The target is a bacterial pyridoxine/pyridoxamine 5'-phosphate oxidase, and the binder is a helical minibinder of 91 residues.

Target sequence: MVELGNTLTEDARWLVDFVRGTGGAVVASNSGTGAPESAYVLVAATDAGKIVFGTNAQSRKFTNITSDPRVSMVLVQDGAHEVQLEGEARVLEGSDAAPATEALAAQHPGSTDTHDPENLRVVEVTVRWASRTDTTQQPPLAAELDLR

Starting binder sequence: LTPEDRRIGEAAKARLFARLERMLAADPPATAAEVRETVAEFYRENYDFLDARSRQILYEMAYFLAELGPGLSEEGLARAVRSNIERLRRR

The two are predicted to dock like this:
């Protein structure tokens, strides 16, 4: 049996590494009235190139994502490196959550050790567009990522 | 940061680490809320002596504790705090 290649582009792999080197993001979502709302989340990345985060089932961001899966995120590393991205969020359930839960536990030790597992929700973001900025370079780098 | 500021910040971080370990070792152990408040107070008091990486790790730690902390087990809290101490010790 021939194993089909399911590899990330160089830029998609770079993004995974960047997320793993950062650990946090601002996520923007759409309220039921269409107003943009943002919140800080702790993030991890899966080997499949997805960005994942855990959240409280009662949070506004969870409600918003359930209603409208479109999100954007900003990640800033060390005050000088920035990624802006757009994507679609999906709430993971059952065995589908296993890779994301593993990634969160590796990135943020202890984060999945909860005595209230019914309140924890795991969200996966499929990235559709991303750009990076690096102000430590002269001239500053600005480039869209090739995720395809 | 000047060399003097860096020395002050490193000494302050060392005292923070010792305090956090005592809080985790207490009987009963400190709550996530108490740990968060300790980290937030430290961040506010020592901001000018911390490099950008330390500032970001401490901010994320406080945010993690606020967002996920109430649901964490004792072991989960301890593991999370110790992991962030290790991140702060490493260059």
């Amino acid at each position: 049996m021939v194993e089909l290649g399911n590899t990330l582009t160089e830029d998609a792999r770079w993004l995974v590494d960047f997320v793993r080197g950062t650990g946090g993001a601002v996520v923007a979502s759409n309220s039921g009235t269409g107003a943009p709302e943002s919140a800080y989340v702790l993030v991890a990345a899966t080997d499949a190139g997805k960005i994942v985060f855990g959240t409280n089932a009662q949070s506004r961001k969870f409600t918003n994502i359930t209603s409208d899966p479109r999100v954007s995120m900003v990640l800033v590393q060390d005050g000088a490196h920035e990624v802006q991205l757009e994507g679609e969020a999906r709430v993971l359930e059952g065995s589908d959550a296993a890779p994301a839960t593993e990634a969160l536990a590796a990135q943020h030790p202890g984060s999945t050790d909860t005595h209230d597992p019914e309140n924890l929700r795991v969200v996966e973001v499929t990235v559709r567009w991303a750009s990076r900025t690096d102000t430590t370079q002269q001239p500053p780098l600005a480039a869209e990522l090739d995720l395809r | 940061l000047t060399p003097e500021d860096r020395r002050i910040g490193e000494a302050a971080k060392a005292r923070l680490f010792a305090r956090l370990e005592r809080m985790l070792a207490a009987d009963p152990p400190a709550t996530a809320a108490e740990v968060r408040e300790t980290v937030a107070e430290f961040y506010r008091e020592n901001y000018d002596f911390l490099d950008a990486r330390s500032r970001q790790i401490l901010y994320e730690m406080a945010y993690f504790l606020a967002e996920l902390g109430p649901g964490l087990s004792e072991e989960g809290l301890a593991r999370a705090v110790r992991s962030n101490i290790e991140r702060l010790r490493r260059r």

The site on the target combines strand residues, including Y40, L42, T55, N56 and V76, with K61 on a helix and a loop running from H108 to D116. The binder lays helix 3 against the strands, while the end of that helix, the following loop and helix 4 meet the target's loop. All structures and binding outcomes here are computed, and none is measured. Each variant is made from, and compared with, the best design so far, the incumbent.

## Variant 1: G71K

In short, G71K is predicted to weaken binding. Binder G71 ends helix 3, where its backbone hydrogen-bonds to target T114 and H115. The lysine variant has no reliably modelled pose, so its contacts cannot be read. Glycine may be needed here because it allows a close approach and backbone angles that other residues find costly.

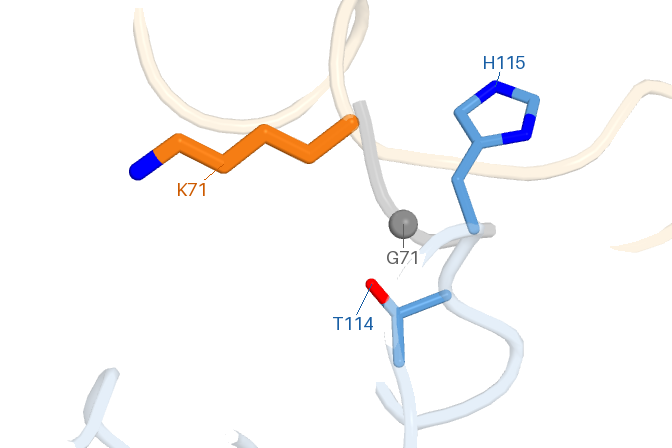
Close-up of G71K, with the old residue in gray, the new side chain in orange, and target T114 and H115 in blue. Each close-up shows one of several predicted models, with close polar atoms joined by dashes; the discussion ignores those that don't recur across predictions.

## Variant 2: A11E

After A11E, the binder is predicted to hold the target about as tightly as the incumbent does. The position lies in helix 1, and neither alanine nor glutamate makes a lasting contact with the target, so the added charge presumably has little to act on. The change is not kept.

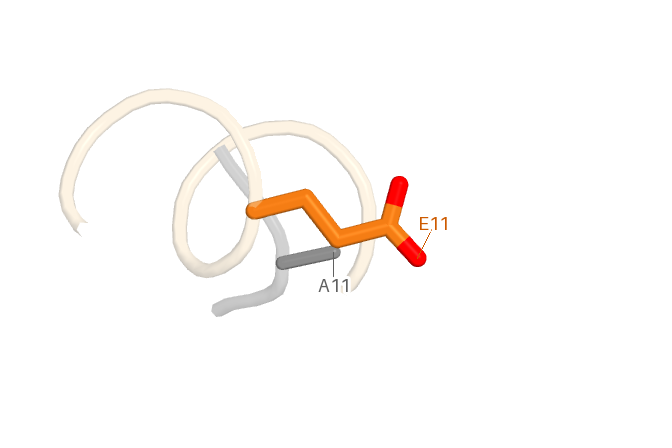
The A11E change, with no target residue near enough to be drawn.

## Variant 3: E67Q

Variant E67Q has lower predicted affinity than the incumbent. Binder E67, in helix 3, hydrogen-bonds to target T55 and forms a salt bridge with K61. With glutamine, the binder cannot be placed with confidence. Since glutamine is nearly the same size and can still hydrogen-bond, the missing negative charge is the likely cause.

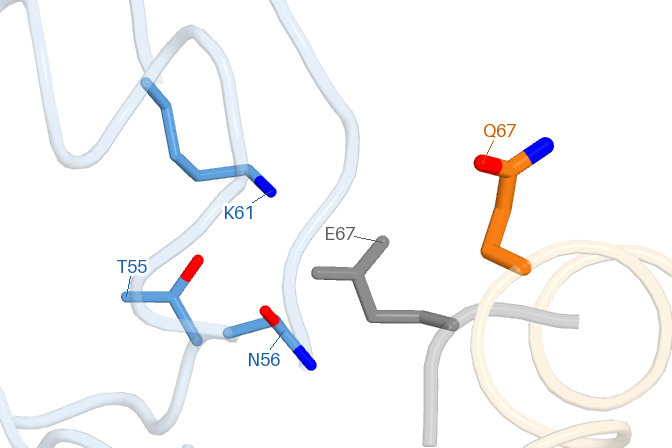
E67Q beside target T55, N56 and K61.

## Variant 4: E67K

E67K is expected to disfavor complex formation. It replaces the carboxylate that engages target T55 and K61 with a positive charge, and no dependable pose emerges. Repulsion from K61 is plausible, although the glutamine result suggests that losing the acid is damaging enough.

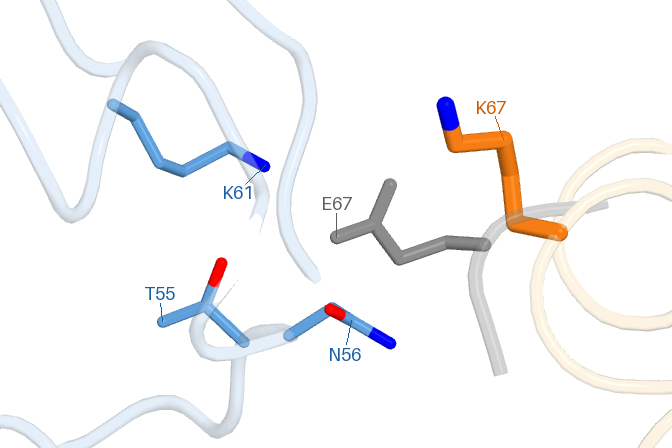
E67K with target T55, N56 and K61.

## Variant 5: F64H

Once F64H is made, the binder is expected to grip the target more loosely than the incumbent does. Binder F64 projects from helix 3 against target L42 and S111; with histidine, the modelled arrangement becomes uncertain. Histidine keeps a flat ring, but a smaller and more polar one, probably a poor partner for leucine.

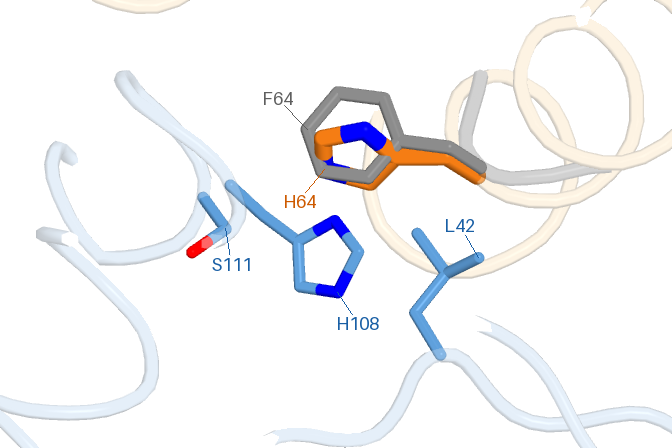
F64H among target L42, H108 and S111.

## Variant 6: E67Y

For E67Y, the prediction is worse binding. No trustworthy pose shows what, if anything, replaces the glutamate's bonds to target T55 and K61. Tyrosine offers a hydroxyl and a broad ring but cannot form a salt bridge, which again points to charge.

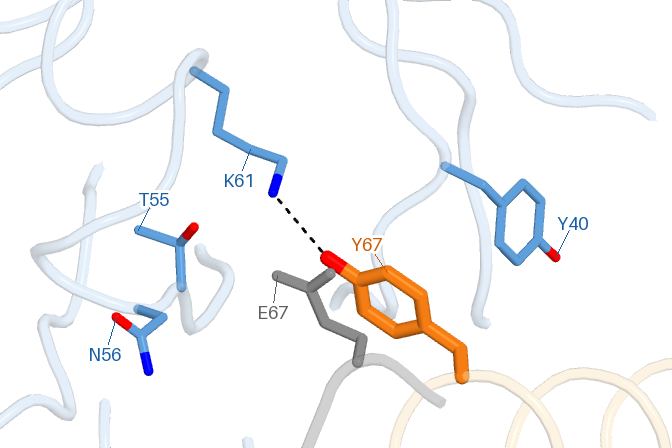
E67Y with target Y40, T55, N56 and K61.

## Variant 7: G76Y

After G76Y, the modelled hold on the target is looser than the incumbent's. Binder G76, in helix 4, only grazes target P109, G110 and D113, and the tyrosine variant has no well-defined docking. Light contact need not mean spare room: a large ring here may keep the helix from settling against the target loop.

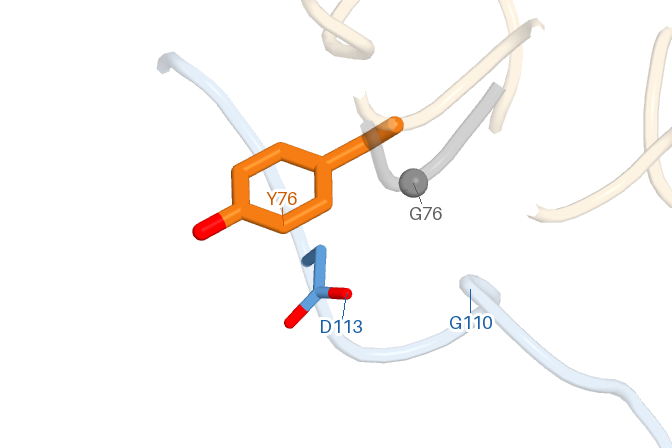
G76Y next to target G110 and D113.

## Variant 8: Q56N

Predicted affinity for Q56N falls below the incumbent's. From helix 3, binder Q56 hydrogen-bonds to the backbone of target V76 and D78. Asparagine carries the same amide on a side chain one methylene shorter, so it may simply fail to reach, though the pose is too uncertain to confirm this. The starting design remains the incumbent.

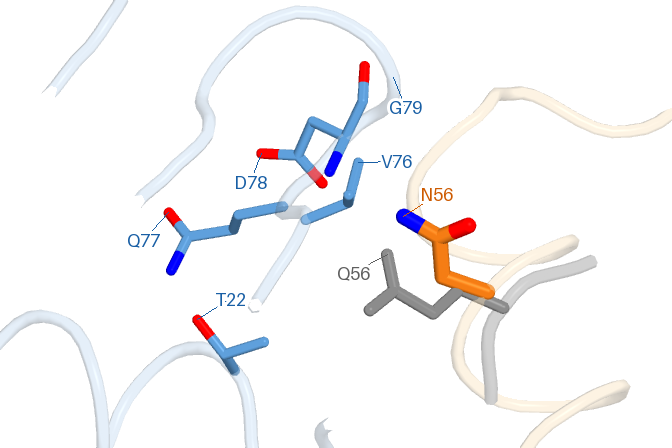
Q56N with target T22, V76, Q77, D78 and G79.

## Variant 9: A80F

A80F is predicted to favor complex formation, and by a large margin. Binder A80, in helix 4, makes a backbone-to-backbone hydrogen bond with target P109. Phenylalanine keeps that bond and also reaches target L42, which binder F64 already touches. The natural inference is that the ring fills space alanine leaves empty and buries more hydrophobic surface.

Helix 3 adjusts too. Binder E60 gains a hydrogen bond to the backbone of target G24, and E67 now rests against target T55 and bonds through its own backbone to N56, while binder Y63 loses its bond to the backbone of target Y40. A80F is carried forward.

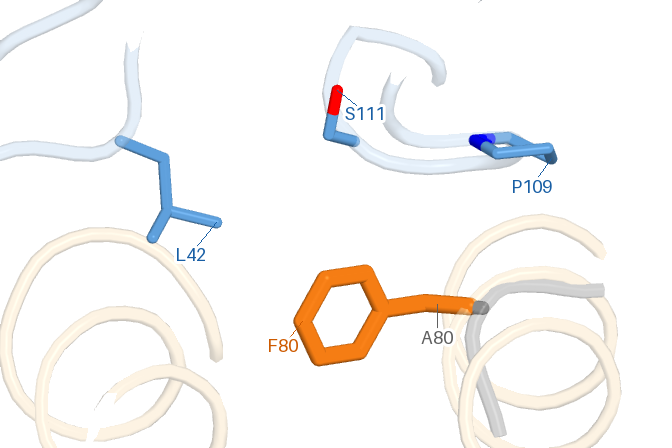
A80F with target L42, P109 and S111.

## Variant 10: S73T

With S73T in place, the binder is predicted to grip more tightly than the incumbent. Binder S73, in the loop between helices 3 and 4, hydrogen-bonds to target D113 through both backbone and side chain. Threonine keeps the backbone pairing and a side-chain bond to D113, and adds packing against D113, T114 and H115. Its extra methyl group probably supplies that contact without sacrificing the hydroxyl. The incumbent is now A80F+S73T.

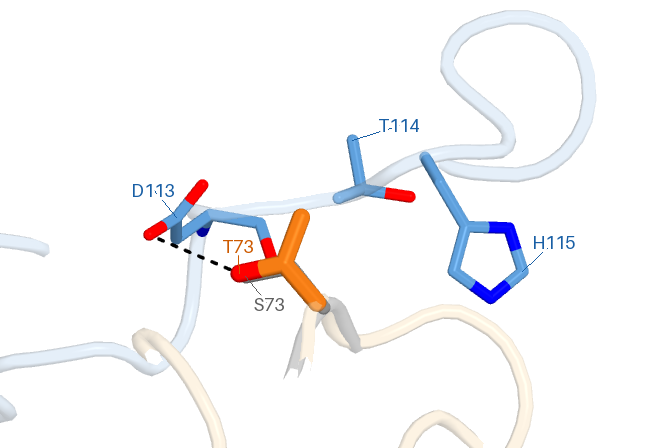
S73T alongside target D113, T114 and H115.

## Variant 11: E67T

Put briefly, E67T is predicted to bind worse than the incumbent. Before the change, binder E67 packs against and hydrogen-bonds to target T55 and N56 while pairing with K61. Threonine merely brushes N56, and the bond from binder E60 to target G24 also goes. Threonine seems too short for this network and, like glutamine, lysine and tyrosine, lacks the negative charge.

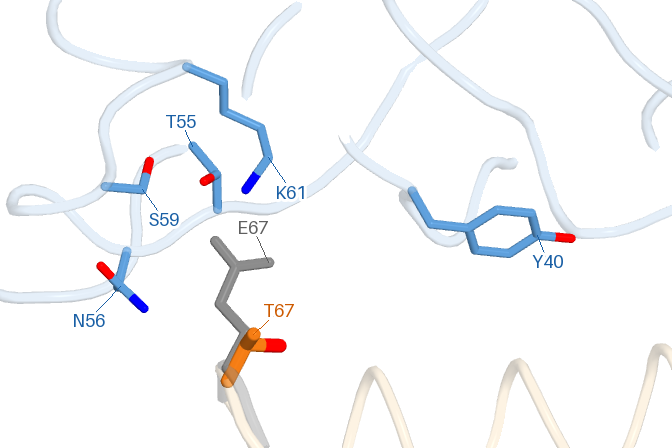
E67T with target Y40, T55, N56, S59 and K61.

## Variant 12: F64V

After F64V, the binder is predicted to hold on far more loosely than the incumbent. Valine still touches target L42 but no longer reaches S111. The losses spread along helix 3: binder Y59 comes off target Y40, and binder E60 loses its contacts with target L42 and G24. Taken with the histidine result, this suggests that position 64 needs both bulk and nonpolar character.

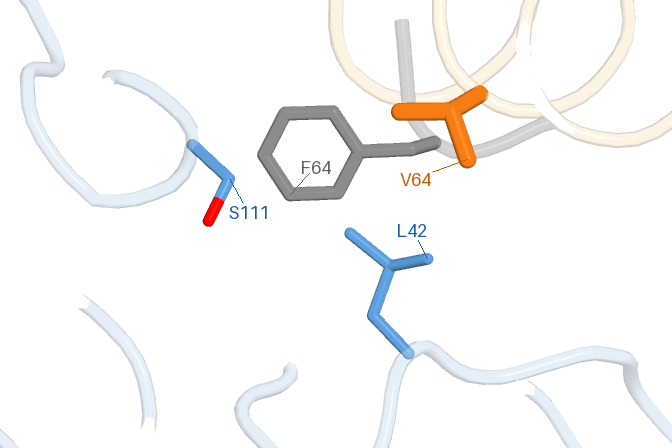
F64V beside target L42 and S111.

## Variant 13: R87S

Variant R87S is similar to the incumbent in computed affinity. Binder R87, in helix 4, has only a glancing contact with target T22, and serine has no persistent contact at all. Elsewhere, binder L68 gains packing against target G54, and binder E60 loses its bond to target G24. The arginine looks peripheral, and the incumbent stands.

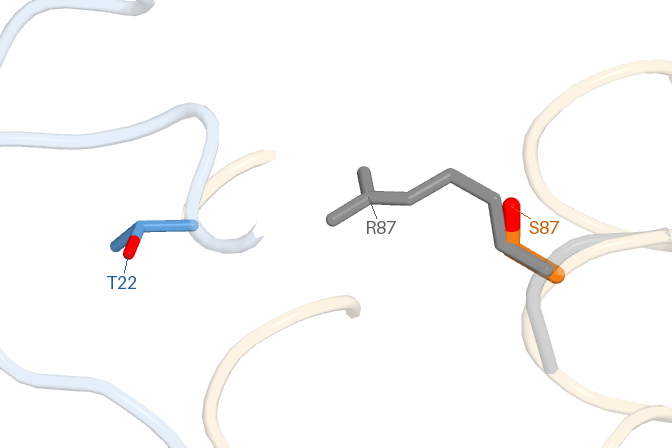
R87S near target T22.

## Variant 14: Y59F

Y59F is expected to leave complex formation about where it is. At this helix 3 position either ring lies against target Y40, so the binder's hydroxyl appears dispensable. The bond between binder E60 and target G24 again disappears at no evident cost, hinting that it contributes little. Tyrosine stays.

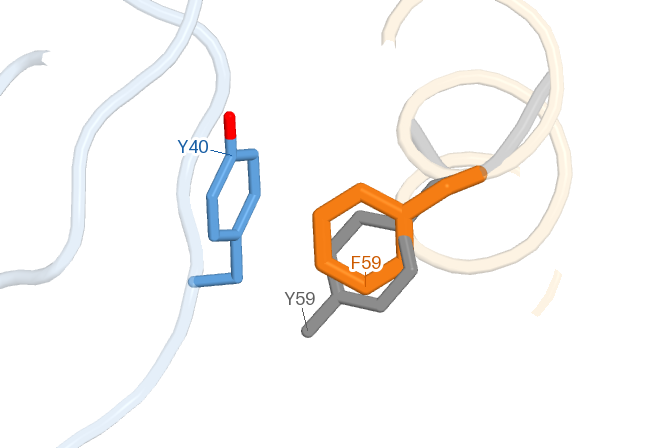
Y59F beside target Y40.

## Variant 15: L68F

Once L68F is made, the expected grip is looser than the incumbent's. Binder L68, in helix 3, nestles against target T55, N56 and L120. Phenylalanine keeps the first two but loses L120. Next door, binder E67 loses its hydrogen bonds to T55 and the N56 backbone, along with its packing on N56, and a new contact between binder E60 and target G23 does not compensate. The rigid ring probably fits poorly and unsettles its neighbor.

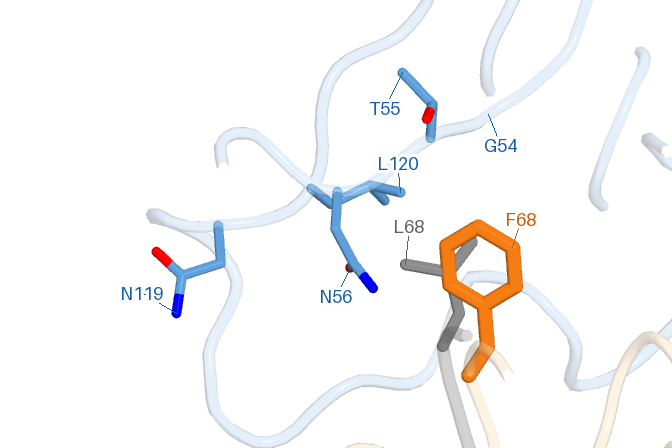
L68F among target G54, T55, N56, N119 and L120.

## Variant 16: E75S

The predicted upshot of E75S is little or no change in binding. Binder E75, in helix 4, just skims target D113. Serine hydrogen-bonds to that aspartate and removes a nearby like charge, but binder R79 loses its packing against target P109. These effects may cancel, or each may be small. The change is not adopted.

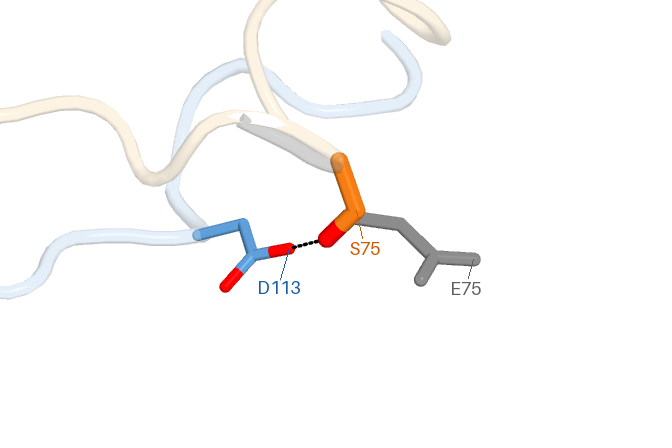
E75S next to target D113.

## Variant 17: E60G

After E60G, the binder is modelled as holding the target more tightly than the incumbent does. Binder E60, in helix 3, packs against target Y40 and L42 and hydrogen-bonds to Y40 and the G24 backbone. Glycine retains only faint contact with Y40 and L42, but binder Q56 now hydrogen-bonds to Y40, and binder L68 gains contact with target G54.

The contacts alone do not explain the gain. One possibility is that partly burying a carboxylate beside L42 costs more in lost hydration than its bonds repay. E60G joins the incumbent.

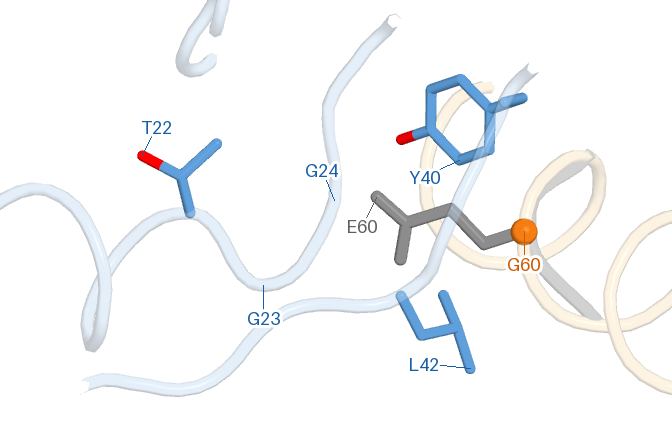
E60G with target T22, G23, G24, Y40 and L42.

## Variant 18: L68F on the E60G background

Made on this incumbent, L68F has far lower predicted affinity. Leucine here contacts target G54, T55, N56 and L120, whereas phenylalanine keeps only T55 and N56. Binder E67 loses both its hydrogen bond and its packing with T55, and binder Q56 loses its bond to target Y40. In both backgrounds, then, the ring appears to disturb E67. The penalty may be larger now because E60 is no longer there to hold Y40.

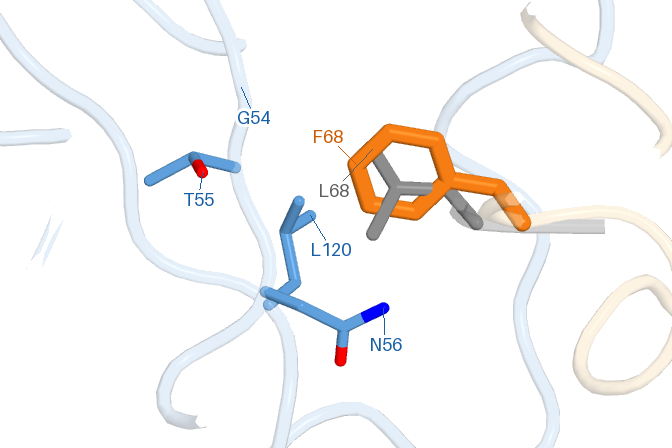
L68F with target G54, T55, N56 and L120.

## The resulting design

The best design overall is E60G+S73T+A80F. It is predicted to bind far better than the start, and its interface is modelled with confidence.

Final binder sequence: LTPEDRRIGEAAKARLFARLERMLAADPPATAAEVRETVAEFYRENYDFLDARSRQILYGMAYFLAELGPGLTEEGLARFVRSNIERLRRR

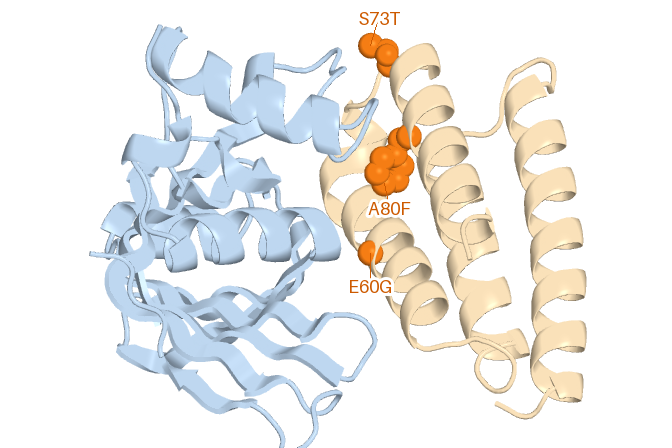
The whole final complex, with the target in pale blue, the binder in pale orange, and the side chains that differ from the start as orange spheres.

## What this target wants

The predictions favor large nonpolar side chains around target L42, supplied by phenylalanines at binder positions 64 and 80. They favor glutamate at 67, facing target T55, N56 and K61, with leucine beside it at 68 reaching L120. Near target Y40, they favor the reach of glutamine at binder position 56, accept either tyrosine or phenylalanine at 59, and prefer glycine to glutamate at 60, although no other residue is tested there.

Along the target loop from P109 to H115, the preference is for close approach and backbone hydrogen bonds, with glycine at binder positions 71 and 76 and threonine at 73. The changes tried at 11, 75 and 87 make little predicted difference. The things to avoid, as modelled, are removing the acid at 67, making 64 smaller or more polar, shortening 56, and putting bulkier side chains at 68, 71 or 76.